The target is a PemK/MazF family toxin from a type II toxin-antitoxin system of Actinomycetes. The binding site spans its N-terminal segment, a central loop, and a helix near the C terminus with the residues leading into it.

Target sequence: MSNRFFRGQIWAATLPGLSEEEFYLVISQNPRNHGLGTALVVRITSKVKPDLASIVRIPAGEPVRGRVLCDDIEEMRDADAHRLLGAFSPLTMRMVSRALRVALALD

Starting minibinder, 71 residues: SLEEQVEMARELAKKVGIPAWQILLNLGEDPDQIAEVAKLMTDEEYAEYLKSAPKKGPWAEVREIVKKARA

Co-folded model of the target and the binder:
Amino acid sequence: MSNRFFRGQIWAATLPGLSEEEFYLVISQNPRNHGLGTALVVRITSKVKPDLASIVRIPAGEPVRGRVLCDDIEEMRDADAHRLLGAFSPLTMRMVSRALRVALALD
Amino acid sequence: SLEEQVEMARELAKKVGIPAWQILLNLGEDPDQIAEVAKLMTDEEYAEYLKSAPKKGPWAEVREIVKKARA
Repeated sequence: MSNRFFRGQIWAATLPGLSEEEFYLVISQNPRNHGLGTALVVRITSKVKPDLASIVRIPAGEPVRGRVLCDDIEEMRDADAHRLLGAFSPLTMRMVSRALRVALALD
Repeated sequence: SLEEQVEMARELAKKVGIPAWQILLNLGEDPDQIAEVAKLMTDEEYAEYLKSAPKKGPWAEVREIVKKARA
């Protein structure tokens, strides 16, 4: 089983127990993805959300629009992932990193 | 090491069937780290980046960092 996940990827996926496809951003480090064959992900939503430091508004010009819910961390398995939609720029990933630190109470 | 991360990025890009620049330019998030990786890109990888990367938004800002690093 090959690992095809890298940090910054956006996948359309259906996670276990859900009936609808959603978009997920890979946030886990590449050696972990390779070693375990899964990814830790956060959900991307088009819904309006409160302005929380743990929620990132996706800048214009990225492959998808909406908000990244950095407090909503899930595991995505290879079988859950349907298609690759693109990757966020490293500058957007820096925003995500800051939001993850807030969500997890890390310095 | 950075060299090891670059080789892993190239292997993963080939396996997934995407341009290597998508993984390479996400090895670091800080402008200095992005510039460092940009200097290690091959001319072919750089040409593909210029052709296929978005020209607006945050990728346009990354484009400026990469161009300066390779000048």

All structures and binding outcomes described here are computational predictions, with no experimental measurement behind them.

In the starting model, binder I18 and I23 lie against target F6, while binder N26, I34, W59 and V62 surround target P90. Binder E29 forms a salt bridge with target R7, and binder P58 rests on the target loop at P59 and E62. Each variant is made from, and compared with, the best design so far, termed the parent.

## Variant 1: E29R

The E29R variant is predicted to bind the target worse than the parent. Besides pairing with target R7, binder loop residue E29 hydrogen-bonds to target S97 and lies against M93 and R94. Arginine gives up these contacts and brings a positive charge next to target R7, and the binder shifts on the surface. Replacing attraction with repulsion is the likely cause.

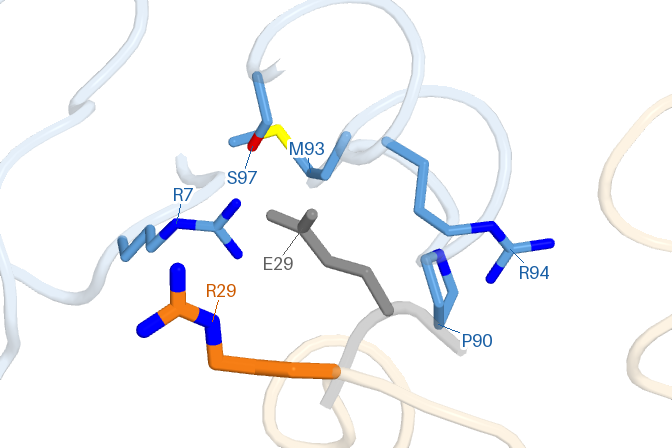
E29R beside target R7, P90, M93, R94 and S97, with the old side chain in gray, the new one in orange and target residues in blue. Dashes in these pictures mark polar contacts in a single prediction; some don't hold up in repeat predictions, and the text doesn't count them.

## Variant 2: N26D/W59N

N26D/W59N is predicted to reduce affinity greatly relative to the parent. Binder N26, in helix 2, and W59, in helix 5, hydrogen-bond to the backbone of target F88 and A87, respectively, and both contact target P90. The variant cannot be placed reliably on the target. It lacks both the amide donor at position 26 and a large aromatic surface, and this comparison cannot separate their effects.

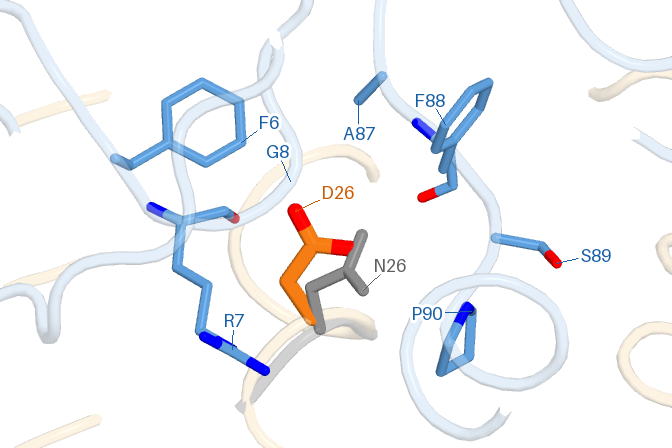
N26D, with the variant overlaid on the parent's pose, near target F6, R7, A87, F88 and P90.

## Variant 3: I34S

I34S in the binder produces looser predicted binding than the parent shows. Binder I34, in helix 3, sits against target P90. Serine still reaches that ring but offers much less nonpolar surface, which probably suits it poorly. Contacts also rearrange elsewhere, including loss of the salt bridge between binder E29 and target R7.

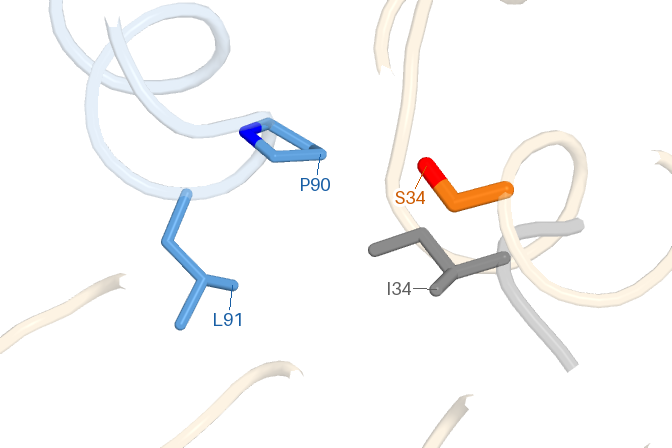
I34S beside target P90 and L91.

## Variant 4: N26V

Against the target, the N26V form is predicted to perform far worse than the parent. Valine cannot make the side-chain hydrogen bond that binder N26 offers the backbone of target F88, and no dependable complex emerges. A branched, nonpolar residue may be ill suited to a position facing polar backbone groups.

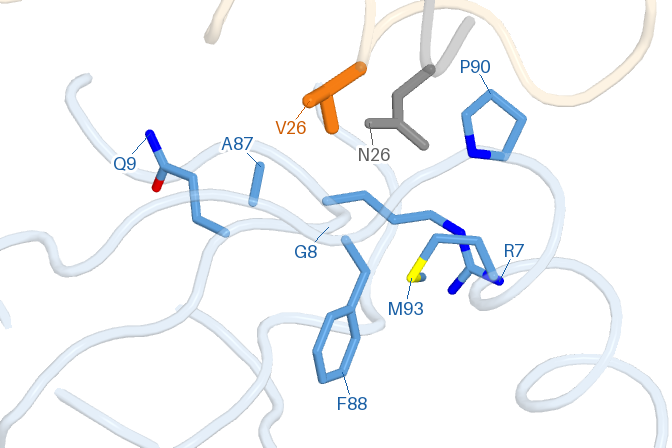
N26V among target R7, G8, Q9, F88 and P90.

## Variant 5: L27K/E29I

With L27K/E29I present, the binder's hold on the target is expected to loosen sharply. In the parent, binder L27 in helix 2 only grazes target N30, whereas binder E29 engages target R7 and S97. The variant's bound arrangement is uncertain. Removing the acid while adding a lysine plausibly disfavors approach to target R7, although neither substitution is tested alone.

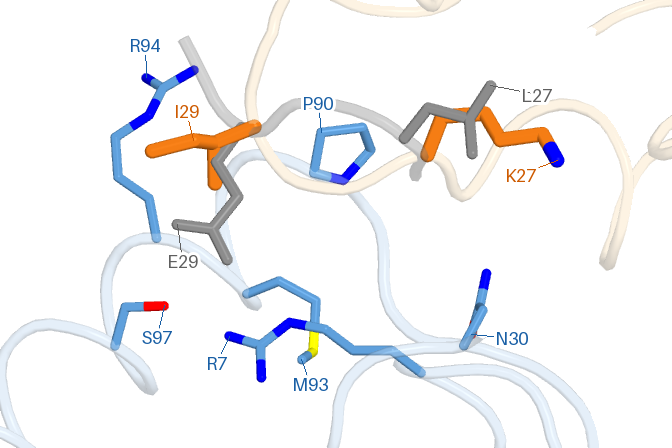
L27K and E29I near target R7, N30, M93, R94 and S97.

## Variant 6: P31E

The predicted binding outcome for P31E, relative to the parent, is a loss. Binder P31, in helix 3, makes marginal contact with target R94. Glutamate forms no lasting contact despite that nearby positive charge, and binder I23 and N26 lose their packing against target F6 and P90, respectively. Proline may matter here mainly by constraining the binder's backbone.

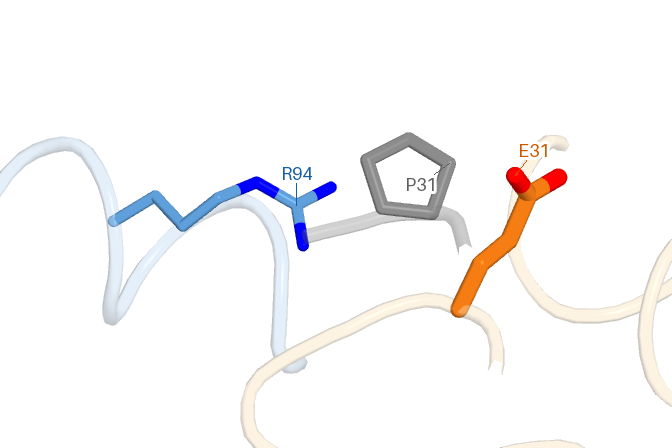
P31E beside target R94.

## Variant 7: L27G

The L27G variant is predicted to bind far worse than the parent. Binder L27 only brushes target N30, yet the glycine variant has no well-defined placement on the target. So slight a contact does not explain the result. Glycine may destabilize helix 2 or remove packing within the binder.

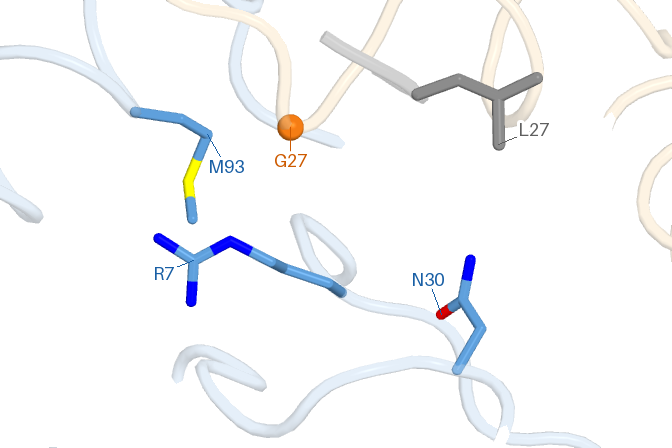
L27G, with the variant overlaid on the parent's pose, near target R7, N30 and M93.

## Variant 8: P58L

P58L is predicted to enhance affinity relative to the parent. Binder P58, in helix 5, contacts target P59 and E62. Leucine stays against target P59 and exchanges the E62 contact for one with target L91. A nonpolar side chain spanning these nonpolar residues is a plausible source of the gain. P58L is carried forward.

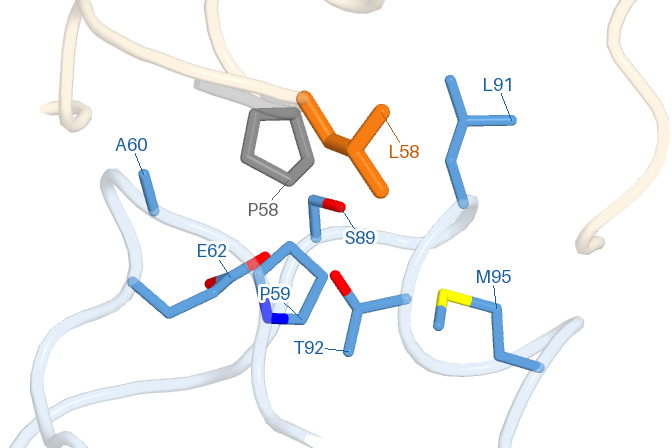
P58L among target P59, A60, E62, L91 and M95.

## Variant 9: I23E

I23E in the binder produces much looser predicted binding than the new parent shows. Binder I23, in helix 2, rests against the ring of target F6, and with glutamate there the complex cannot be modelled with confidence. Partly burying a carboxylate against an aromatic ring would strip away water with little in return.

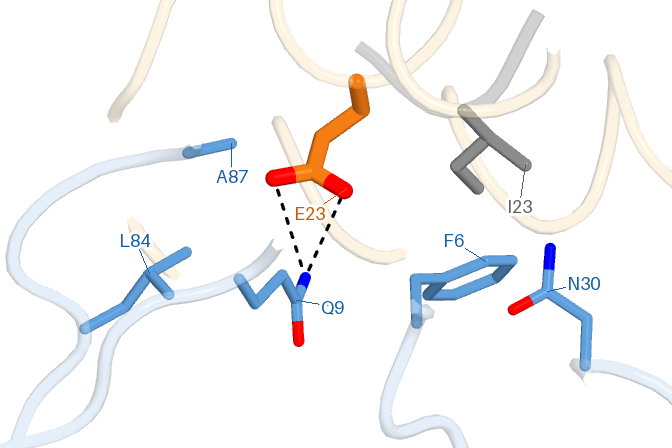
I23E near target F6, Q9, N30, L84 and A87.

## Variant 10: I34L

Against the target, the I34L form is computed to perform worse than the parent. Both side chains touch target P90, so the contacts do not account for the difference. Together with I34S, the result suggests that this position depends on the shape of isoleucine as well as its hydrophobicity.

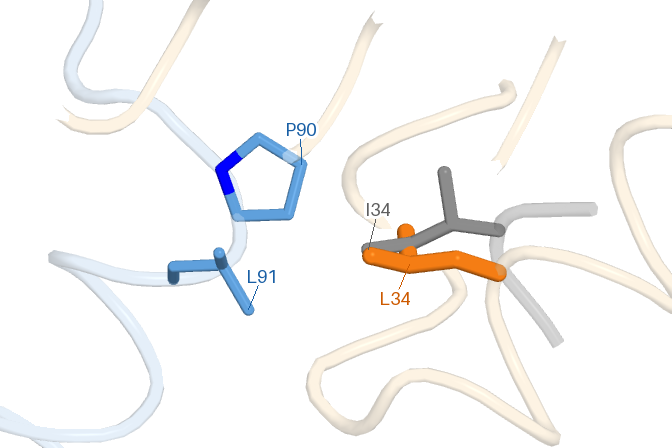
I34L beside target P90 and L91.

## Variant 11: N26S

With N26S present, the binder's hold on the target is expected to stay about the same. Serine gives up the hydrogen bond to the target F88 backbone and the contact with P90, and bonds to target N30 instead. The new bond may compensate, suggesting that a small, neutral polar residue can find alternative partners here. The parent retains N26.

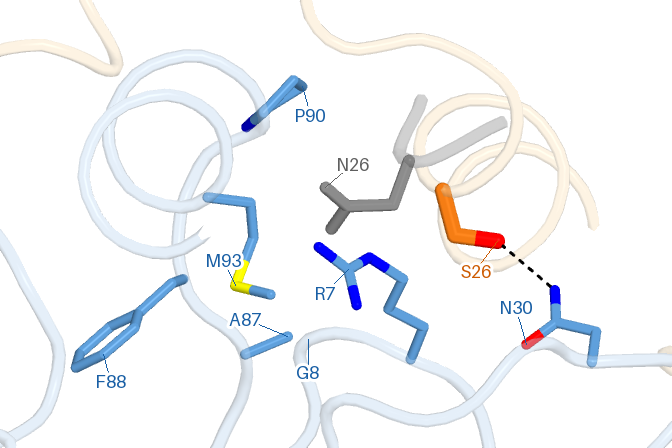
N26S among target R7, N30, F88, P90 and M93.

## Variant 12: A13W

For A13W, the predicted outcome is a loss of binding relative to the parent. Neither alanine nor tryptophan at this helix 1 position contacts the target consistently. New contacts appear elsewhere, from binder M8, I18 and Q22 to target H34, L84 and A87, respectively, but do not explain the loss. The bulky ring may act indirectly by disturbing the binder's own packing.

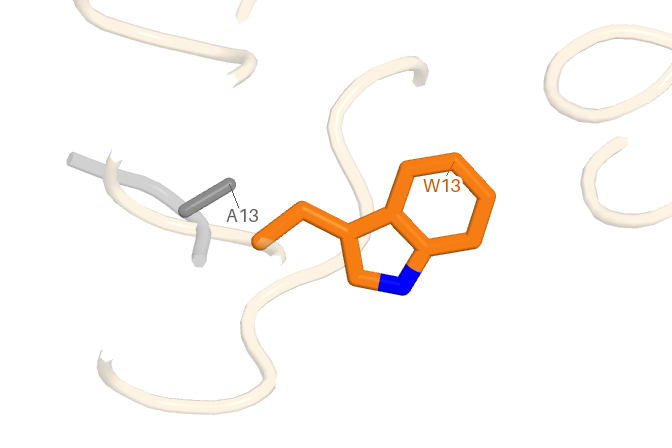
A13W, with the parent overlaid on the variant's pose and no target residue close enough to draw.

## Variant 13: L58R

The L58R variant is predicted to bind worse than the parent. Arginine contacts target P59 and L91 just as leucine does, so the partners alone do not distinguish them. Its charge and flexibility probably make it a poorer match for this nonpolar patch, even with target E62 nearby.

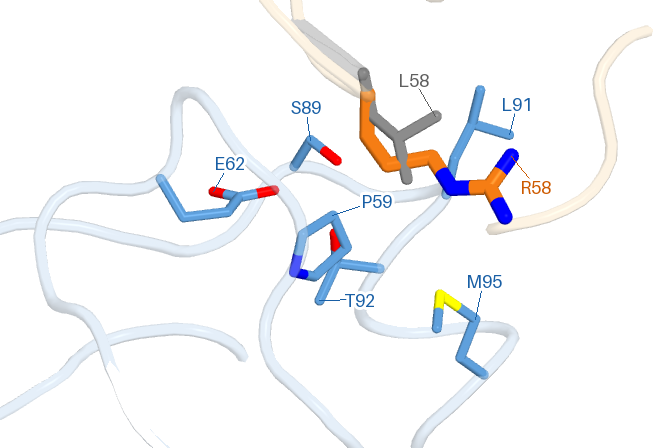
L58R among target P59, E62, L91, T92 and M95.

## Variant 14: N26D

N26D is predicted to reduce affinity severely compared with the parent. Aspartate is close to asparagine in size but cannot donate a hydrogen bond to the target F88 backbone, and the variant yields no trustworthy complex. Because serine is tolerated without that particular bond, the likelier problem is a charge with no donor group beside backbone carbonyls. N26D is thus damaging even without W59N.

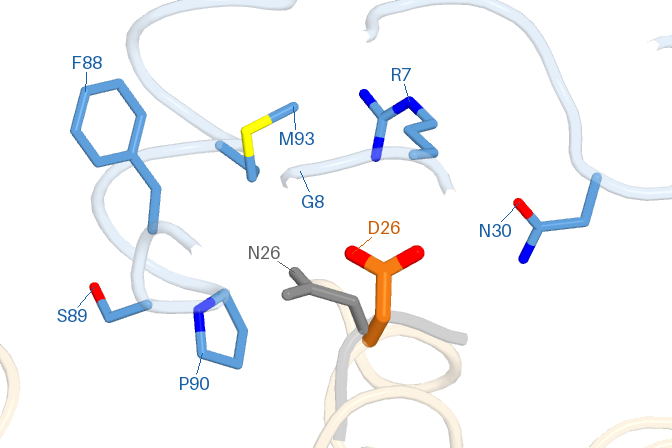
N26D near target R7, G8, N30, F88 and P90.

## Variant 15: K15E/L58V

K15E/L58V in the binder produces tighter predicted binding than the parent shows. Binder K15, in helix 1, has no persistent target contact in this parent, whereas glutamate lightly touches target S2, N3 and H34. Binder V58 keeps the contacts with target P59 and L91, adds one with E62, and forms a backbone-to-backbone hydrogen bond with target A60. Meanwhile, binder W59 loses contact with target F88 and P90.

The shorter valine may let the backbones approach, and glutamate may suit the target's arginine-containing N terminus, but the gain cannot be assigned to either. Both are carried forward.

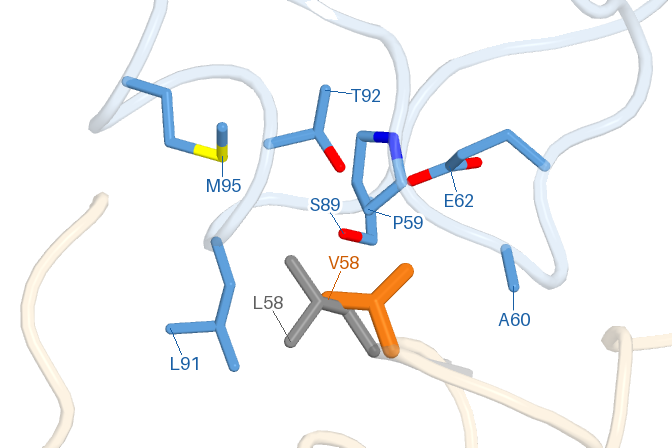
L58V among target P59, A60, E62, S89 and L91.

## Variant 16: I23E

Against the target, the I23E form of the updated parent is predicted to perform far worse than that parent. This time glutamate is modelled against target F6, with a hydrogen bond to target N30. Binder N26 switches its hydrogen bond from the backbone of target F88 to that of R7. The added polar contact apparently fails to repay the cost of placing a charge beside the ring.

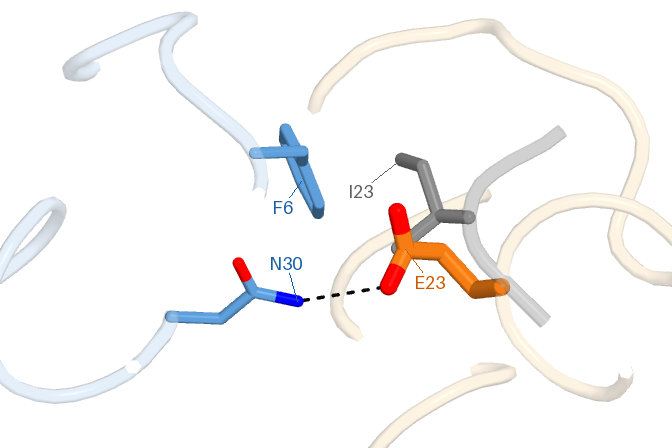
I23E beside target F6 and N30.

## Variant 17: I23A

With I23A present, the binder's hold on the target is expected to tighten greatly. Alanine preserves the contact with target F6. Binder N26 now also touches that ring and bonds to the backbone of target R7 in place of F88. Binder E15 gains a hydrogen bond to target H34, while binder E61 leaves target L91.

A smaller nonpolar side chain may let helix 2 settle more favorably around target F6. The switch by binder N26 is not a sufficient explanation, since it also occurs with I23E. I23A is carried forward.

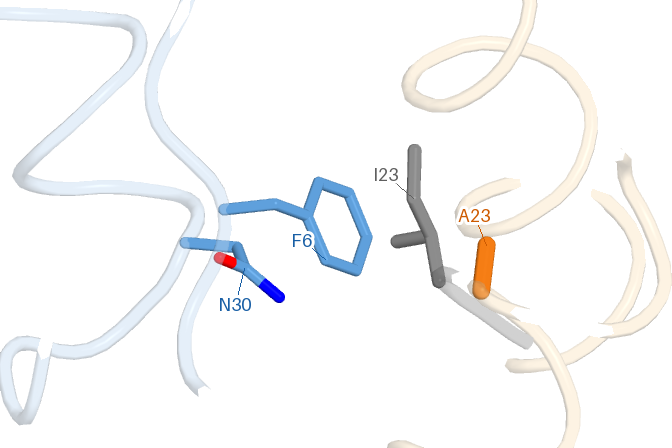
I23A beside target F6 and N30.

## Variant 18: L12Y/P54F

The predicted binding outcome for L12Y/P54F, relative to the parent, is a large loss. Binder L12, in helix 1, lies against target F6 and H34, while binder loop residue P54 just reaches target G61. No reliable binding mode is found for the variant. Tyrosine may crowd target F6, or losing proline may loosen the binder loop, but the two effects are not separated.

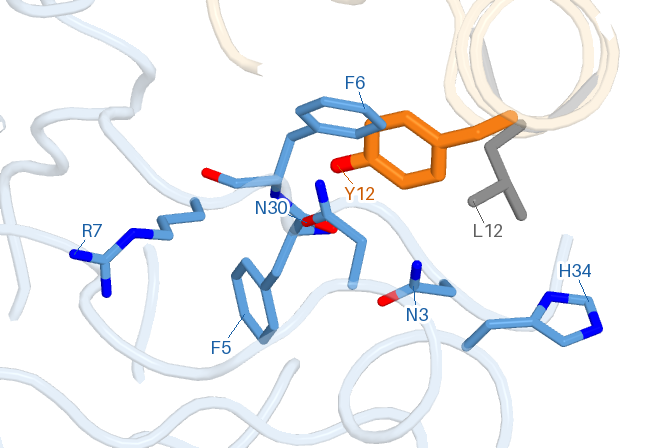
L12Y, with the variant overlaid on the parent's pose, near target N3, F5, F6, N30 and H34.

## Final design and target preferences

The best design carries K15E/I23A/P58V relative to the start. It is predicted to bind far better than the starting design, and its interface is modelled with confidence.

Final sequence: SLEEQVEMARELAKEVGIPAWQALLNLGEDPDQIAEVAKLMTDEEYAEYLKSAPKKGVWAEVREIVKKARA

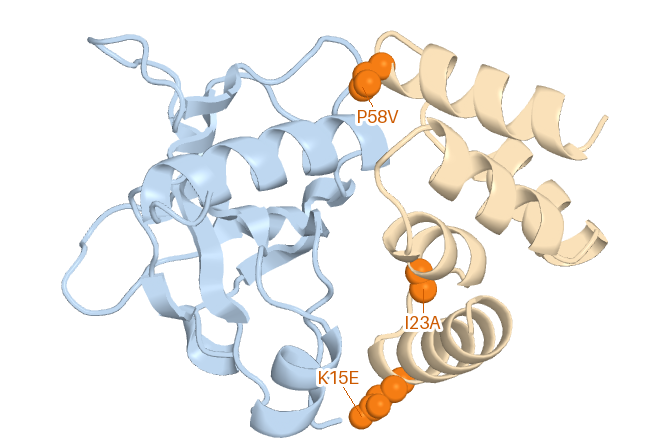
The final complex, with the target in pale blue, the binder in pale orange and side chains that differ from the start as orange spheres.

The predictions favor closely fitted nonpolar contacts around target F6 and target P90 and L91. Binder L12, V16, I18 and A23 cover the phenylalanine, with alanine much preferred to isoleucine at position 23. Binder I34 and V62 cover target P90 and L91, and isoleucine outperforms both leucine and serine at position 34. Binder position 58 favors an aliphatic residue between target P59 and L91, either leucine or, as tested only alongside K15E, valine. Next to it, binder W59 contacts target S89 and hydrogen-bonds to target E62.

Among polar positions, the predictions favor a small, neutral hydrogen-bonding residue, asparagine or serine, at binder position 26, and glutamate at position 29 facing target R7 and S97. Binder E15 adds a hydrogen bond to target H34, although its separate contribution is unknown.

The predictions disfavor acids at binder positions 23 and 26, valine at 26, and arginine at 29 or 58. They also argue against tryptophan at 13, glycine at 27 and glutamate at 31, binder positions that make little or no target contact but may help hold the binding surface in shape.